# Substitutions in a nanobody designed against a DUF2384 protein

The target was a DUF2384 domain-containing protein from Actinomycetota, possibly a single domain of a longer chain. The site combined largely nonpolar helical surfaces with neighbouring loops. All structures and binding outcomes here were computed by prediction, and none was measured in an assay.

Target sequence: MSDRDIARATGAGVSTVGAWMRRTRVPTGERAERLAELSAAVERLARVVDPDYIPVWLRKPIIALDDEKPLDLLASGEYRRLSRVISELESPTFS

Starting nanobody: QVQLVESGGGLVQPGRSLRLSCAASGYTGTFRYMAWYRQAPGKQRELVASILSSGITNYADSVKGRFTISRDNGKNTVYLQMNSLKPEDTAVYYCNVNAELYWGQGTQVTVSS

Numbering runs sequentially along each chain, without an antibody scheme. The binder's CDR1 initially lay along target residues Ala46 to Pro51, CDR2 met Val48, Glu90 and Pro92, and CDR3 reached across Tyr53 to Ala64. Each mutant was built on and compared with the working design, the best so far. All substitutions were in the binder.

## 1. p.Leu101Ile

With p.Leu101Ile in CDR3, predicted binding was essentially unchanged. Leucine had rested against the target's Tyr53, Val56, Trp57 and Lys60, whereas isoleucine kept only Val56 and Trp57. That nonpolar contact apparently sufficed, but the working design retained leucine.

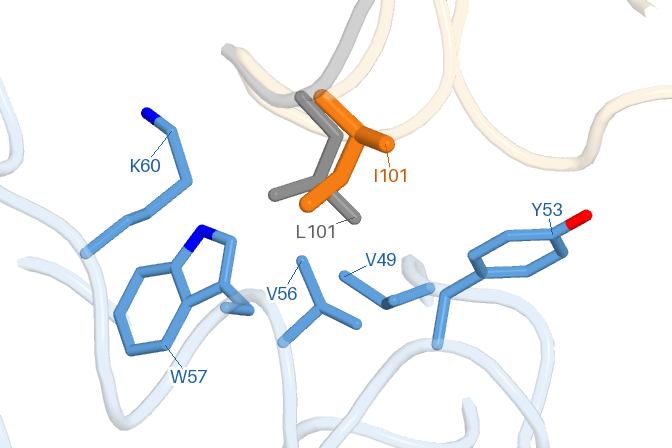
The p.Leu101Ile site, with the old side chain gray, the new one orange, and target residues including Tyr53, Val56 and Trp57 blue. These views use one predicted model apiece and draw its polar contacts as dashes; only those that persist from model to model count as bonds in the text.

## 2. p.Tyr27Trp + p.Arg32Pro

The CDR1 mutant p.Tyr27Trp + p.Arg32Pro ranked level with the working design and was not adopted. Tyr27's hydrogen bond to target Asp50 disappeared, as did Arg32's to the backbone of target Ala46. Proline instead nestled against the target's Val48, Val49 and Asp50, perhaps compensating, while CDR3 lost its contacts with Lys60.

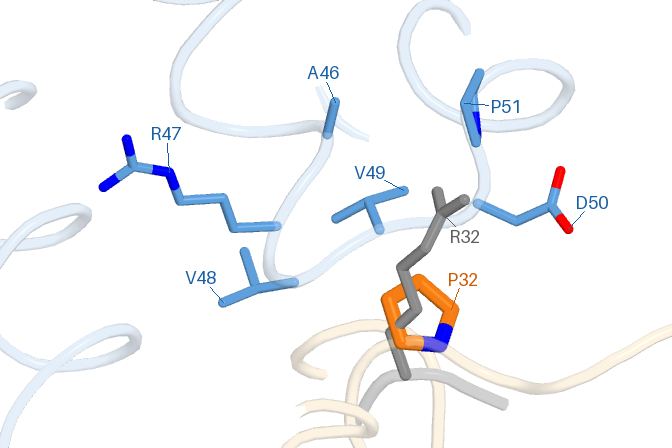
The p.Arg32Pro substitution beside target residues Ala46 to Pro51.

## 3. p.Leu52Ile

In CDR2, p.Leu52Ile was predicted to impair binding. Leucine had fitted against the target's Val48 and Glu90, but isoleucine only grazed these and Leu89, suggesting that shape mattered as well as hydrophobicity. Binder Arg32 gained a salt bridge to target Asp50, while binder Glu100 lost its backbone hydrogen bond to Lys60. Leucine stayed.

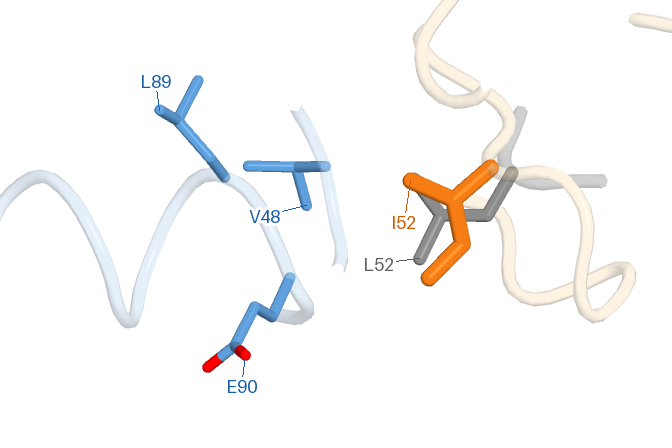
The p.Leu52Ile substitution near target Val48, Leu89 and Glu90.

## 4. p.Arg32Tyr

The p.Arg32Tyr mutant ranked far lower and was discarded. Arginine had lain along the target's Arg47, Val48 and Pro51 and hydrogen-bonded to the Ala46 backbone. The mutant could not be placed reliably, so its contacts were unknown. Since proline had been tolerated in mutant 2, an ill-fitting ring seemed likelier than lost charge alone.

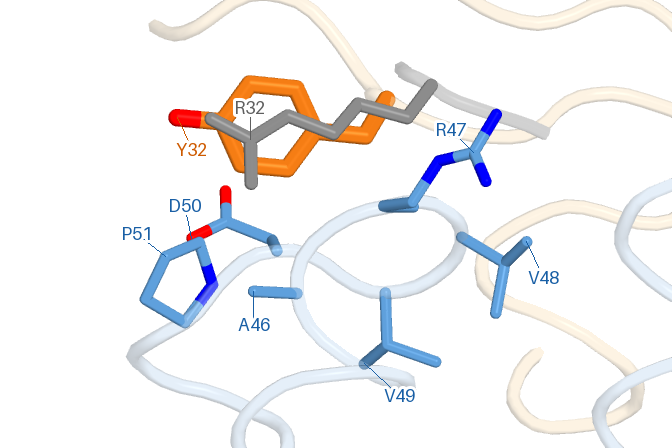
The p.Arg32Tyr substitution with target residues Ala46 to Pro51.

## 5. p.Tyr33Phe

Predicted binding held steady with p.Tyr33Phe in CDR1. Phenylalanine kept tyrosine's contact with target Leu89 and added Val48, and the salt bridge from binder Arg32 to target Asp50 reappeared. The hydroxyl seemed dispensable on this nonpolar patch, but removing it brought no advantage, so tyrosine remained.

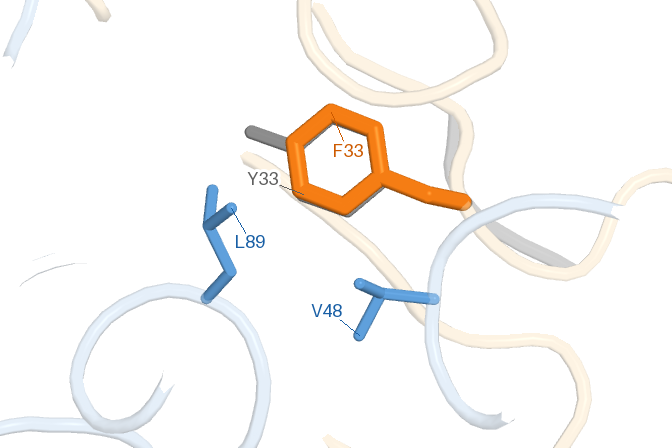
The p.Tyr33Phe substitution next to target Val48 and Leu89.

## 6. p.Phe31Ile

The CDR1 substitution p.Phe31Ile left the ranking about where it was and was not kept. Both side chains merely brushed target Asp50, as might be expected of nonpolar groups beside a carboxylate at the rim.

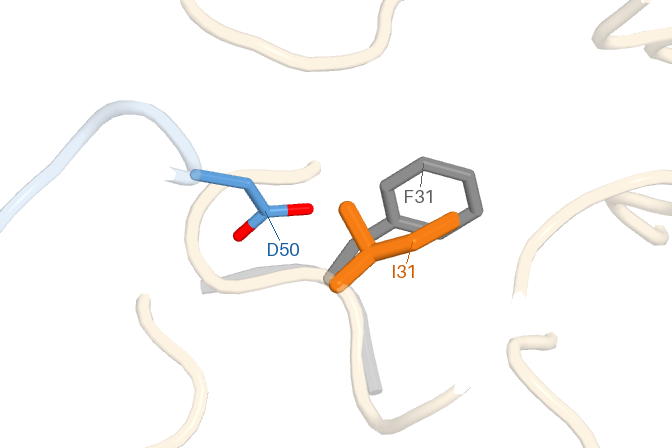
The p.Phe31Ile substitution and target Asp50.

## 7. p.Tyr33Gln + p.Leu52Glu

Together, p.Tyr33Gln + p.Leu52Glu were predicted to bind much more weakly and were dropped. No dependable arrangement of the complex emerged. Polar side chains had replaced those covering the target's Leu89 and Val48, and the new glutamate may have been repelled by target Glu90, but the two effects could not be separated.

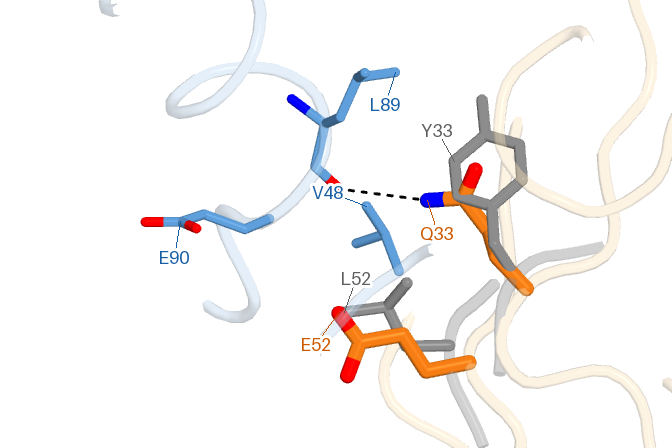
The p.Tyr33Gln + p.Leu52Glu pair with target Val48, Leu89 and Glu90.

## 8. p.Leu52Arg

With p.Leu52Arg, the nanobody ranked lower, so the substitution was rejected. Arginine hydrogen-bonded to the backbone of target Leu89, but formed no salt bridge with Glu90 and gave up leucine's packing against Val48 and Glu90. CDR3's contacts with target Lys60 also rearranged. As with isoleucine, losing leucine's fit was a plausible cause.

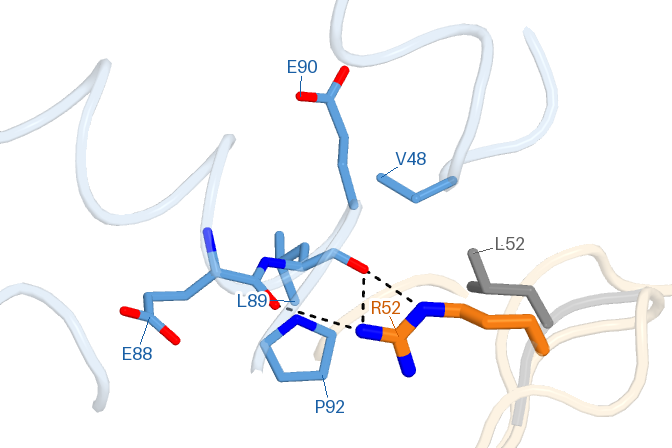
The p.Leu52Arg substitution among target Val48, Leu89, Glu90 and Pro92.

## 9. p.Tyr33His

The p.Tyr33His mutant was predicted to bind about as tightly as the working design, which stayed as it was. Histidine still leaned on target Leu89, although binder Glu100 and Leu101 let go of Lys60. Tyrosine, phenylalanine and histidine had all served, suggesting that a flat ring was enough here.

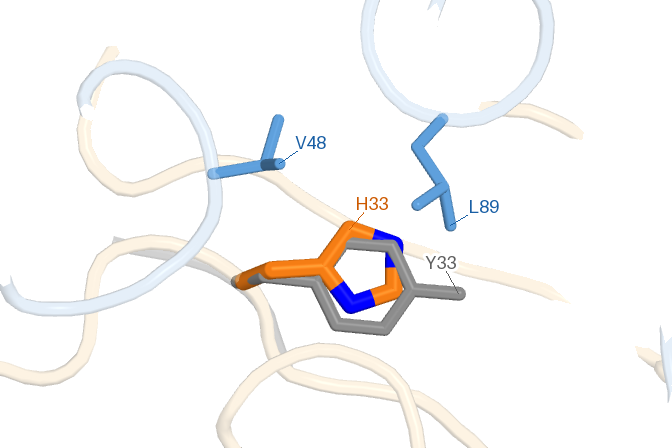
The p.Tyr33His substitution beside target Val48 and Leu89.

## 10. p.Glu100Trp + p.Leu101Val

In CDR3, p.Glu100Trp + p.Leu101Val ranked far lower and went no further. Glu100 had lain against the target's Ile62 and Ile63 and hydrogen-bonded to the backbone of Ile63 and Ala64. The mutant's position was too uncertain to read contacts from. Tryptophan may have been too bulky, or valine too short to cover target Val56 and Trp57.

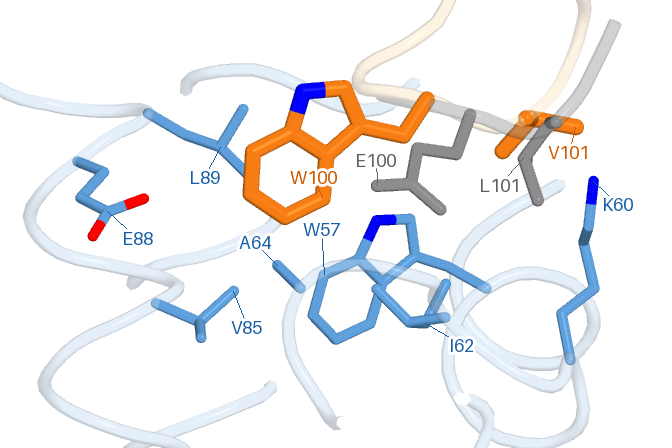
The p.Glu100Trp + p.Leu101Val pair with target residues including Trp57, Lys60, Ile62 and Leu89.

## 11. p.Arg32Leu + p.Leu52Ala

Combining p.Arg32Leu + p.Leu52Ala was predicted to impair binding severely, and neither was retained. The model found no convincing placement. Leucine could not supply arginine's side-chain hydrogen bonding, and alanine was probably too short to reach target Val48 and Glu90. Either could have been responsible.

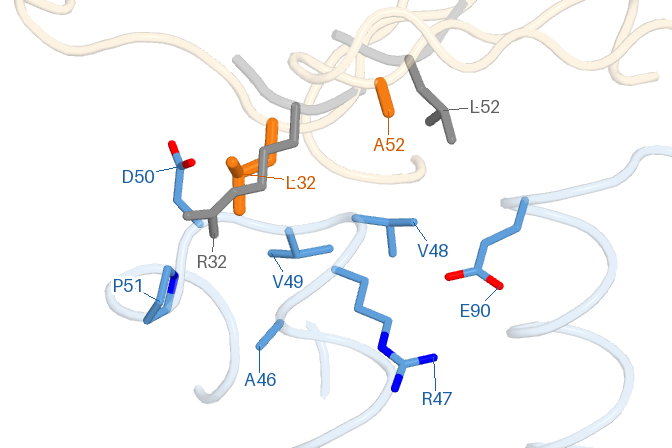
The p.Arg32Leu + p.Leu52Ala pair with target Ala46 to Pro51 and Glu90.

## 12. p.Leu52Ala + p.Tyr102Arg

The mutant p.Leu52Ala + p.Tyr102Arg fell far down the ranking and was set aside. Its docking, too, was unreliable. Sharing Ala52 with the previous mutant cast suspicion on that truncation, but this one also removed the CDR3 ring that rested against target Tyr53.

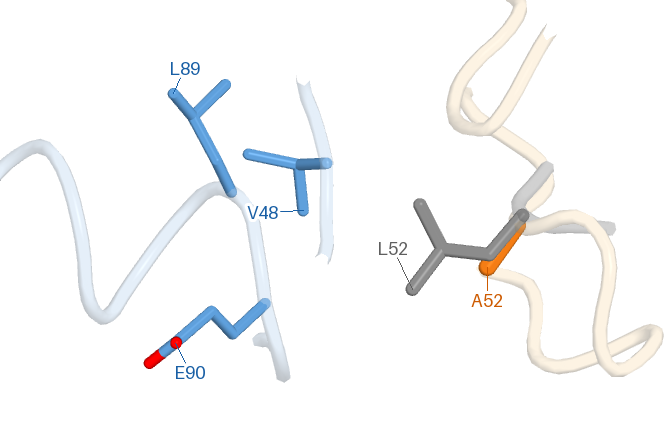
The p.Leu52Ala substitution, with the mutant laid onto the earlier design's pose, near target Val48, Leu89 and Glu90.

## 13. p.Ile56Val + p.Asn98Tyr

With p.Ile56Val + p.Asn98Tyr, binding was predicted to be weaker, and the pair was not kept. In CDR2, valine preserved the contact with target Pro92. In CDR3, Tyr98 replaced asparagine's hydrogen bond to the target's Asp50 backbone with packing against Val49, Asp50 and Tyr53 and another hydrogen bond to Asp50. Binder Arg32 formed its salt bridge, and Ala99 took over Leu101's packing against target Trp57. These contacts did not readily explain the decline.

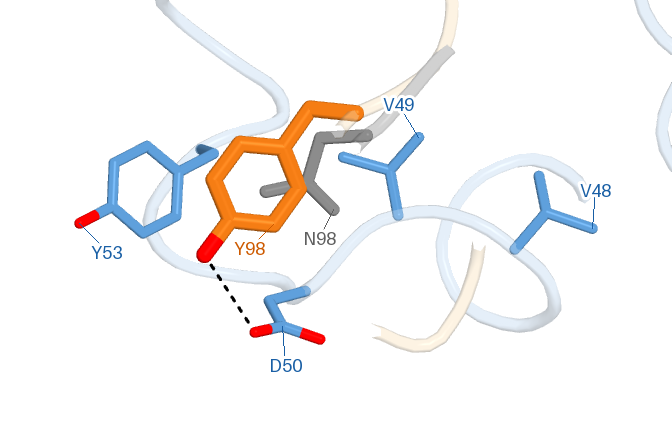
The p.Asn98Tyr substitution among target Val48, Val49, Asp50 and Tyr53.

## 14. p.Phe31Val

The p.Phe31Val substitution made no appreciable difference to predicted binding, and phenylalanine stayed. Valine lost even the glancing contact with target Asp50, supporting the view that this side chain contributed little.

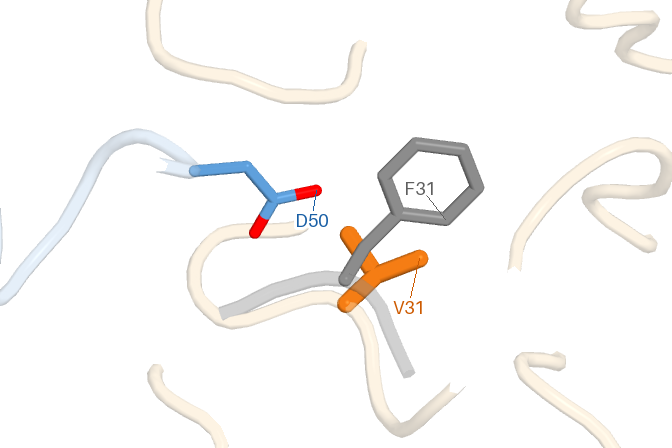
The p.Phe31Val substitution and target Asp50.

## 15. p.Glu100Tyr

The p.Glu100Tyr mutant was predicted to bind more tightly and became the working design. Glutamate's hydrogen bonds to the target's Lys60, Ile63 and Ala64 gave way to a ring lying against Ile62, Ile63, Ala64 and Leu89. Binder Ala99 also reached target Val48, while binder Arg45, Leu52 and Leu101 lost contact with Ile63, Glu90 and Lys60, respectively.

This nonpolar patch probably suited tyrosine better than a charged group that is costly to bury. Mutant 10 had carried a larger ring here, but its accompanying valine prevented a clean comparison.

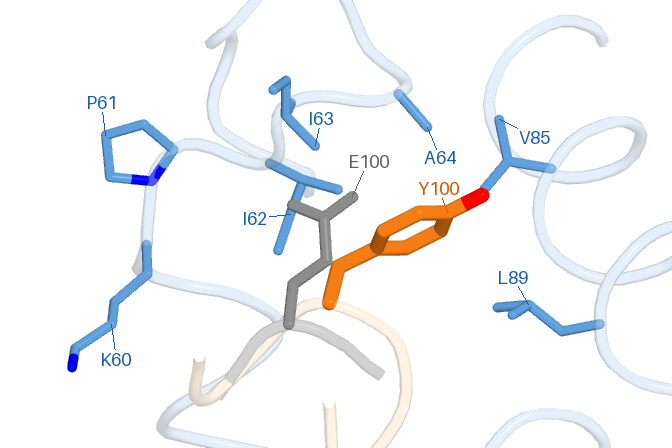
The p.Glu100Tyr substitution with target residues including Ile62, Ile63, Ala64 and Leu89.

## 16. p.Ile56Leu + p.Tyr102Gly

Added to the Tyr100 design, p.Ile56Leu + p.Tyr102Gly ranked far lower and were discarded. No trustworthy complex was obtained. Ile56 no longer had a persistent target contact, whereas Tyr102 still met target Tyr53. Glycine, which removed that ring and could loosen CDR3, was thus the likelier cause, though it was not tested alone.

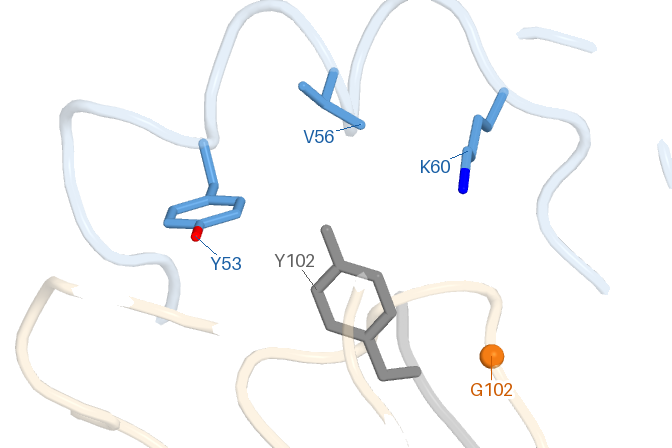
The p.Tyr102Gly substitution, with the mutant laid onto the earlier design's pose, near target Tyr53, Val56 and Lys60.

## 17. p.Thr30Asp + p.Met34Gln

The CDR1 pair p.Thr30Asp + p.Met34Gln was predicted to improve binding and joined Tyr100 in the working design. Neither original residue had consistently touched the target; Gln34 still did not, and Asp30 only skimmed the like-charged target Asp50. Local contacts therefore offered no explanation. Farther away, binder framework residues Leu47 and Ala60 gained contacts with target Pro92 and Phe94, respectively. The nanobody may have settled differently, but neither substitution could be credited individually.

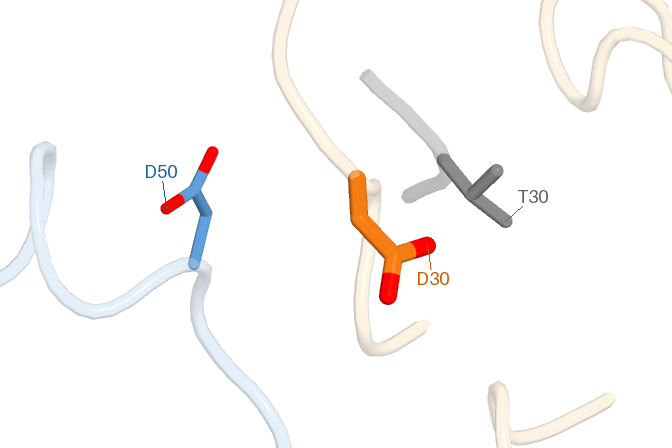
The p.Thr30Asp substitution near target Asp50.

## 18. p.Arg32Ser + p.Tyr59Ile

The p.Arg32Ser + p.Tyr59Ile mutant was predicted to bind far more weakly, so the working design stood. Its placement was uncertain. Tyr59 in CDR2 had only grazed target Phe94, whereas Arg32 had spanned target Ala46 to Val49 and Pro51. Serine, small and polar, was the stronger suspect, although a structural role for Tyr59 could not be excluded.

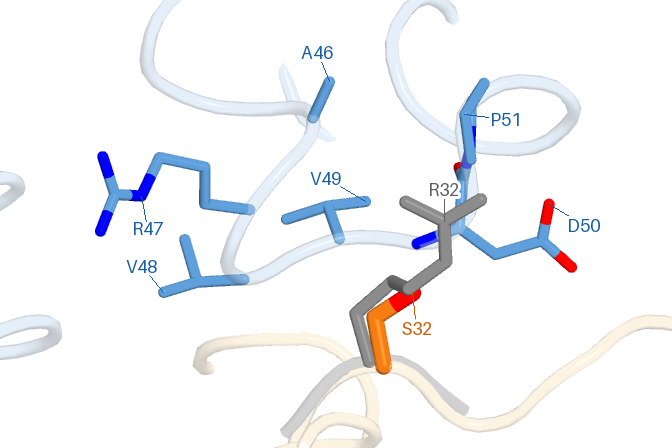
The p.Arg32Ser substitution, with the mutant laid onto the earlier design's pose, beside target Ala46 to Pro51.

## The final design

The best design was mutant 17, carrying p.Thr30Asp + p.Met34Gln + p.Glu100Tyr. It ranked far higher than the starting nanobody, and its interface was predicted with moderate confidence.

Final sequence: QVQLVESGGGLVQPGRSLRLSCAASGYTGDFRYQAWYRQAPGKQRELVASILSSGITNYADSVKGRFTISRDNGKNTVYLQMNSLKPEDTAVYYCNVNAYLYWGQGTQVTVSS

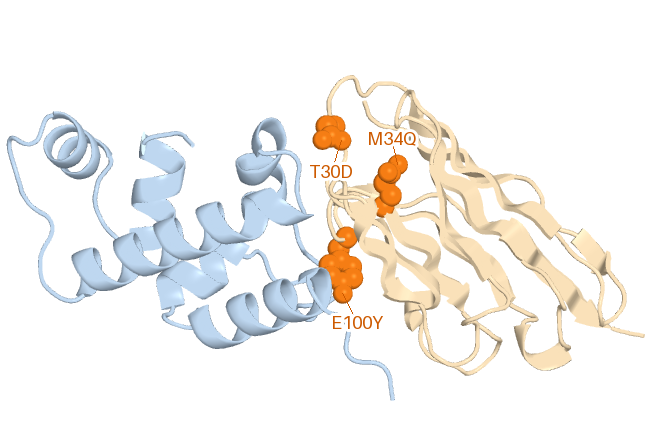
The whole final complex, with the target pale blue, the binder pale orange and the side chains that differ from the start as orange spheres.

## What this target wanted from a binder

The predictions favored broad nonpolar coverage, centred on CDR3. Binder Tyr100 covered the target's Ile62, Ile63, Ala64, Val85 and Leu89. Leucine or isoleucine at binder position 101 met Val56 and Trp57, and Tyr102 met Tyr53. Asn98 and Ala99 added hydrogen bonds to the target's Asp50 backbone and Trp57, respectively.

In CDR1, the predictions favored keeping Arg32 along the target's Ala46 to Pro51 stretch and a ring at position 33 over Leu89, while position 31 was permissive. Asp30 and Gln34 helped as a pair. Binder Leu47, Asn58 and Ala60 covered the target's Pro92 and Phe94. Leucine was preferred at binder position 52 in the starting background, although it was not among the final design's main contacts.

The clearest substitutions to avoid were tyrosine at 32 and isoleucine or arginine at 52. Alanine at 52 and removal of the Tyr102 ring looked risky, but were seen only in pairs. Extra polar contacts were no guarantee: no mutant that gained the salt bridge from binder Arg32 to target Asp50 ranked higher.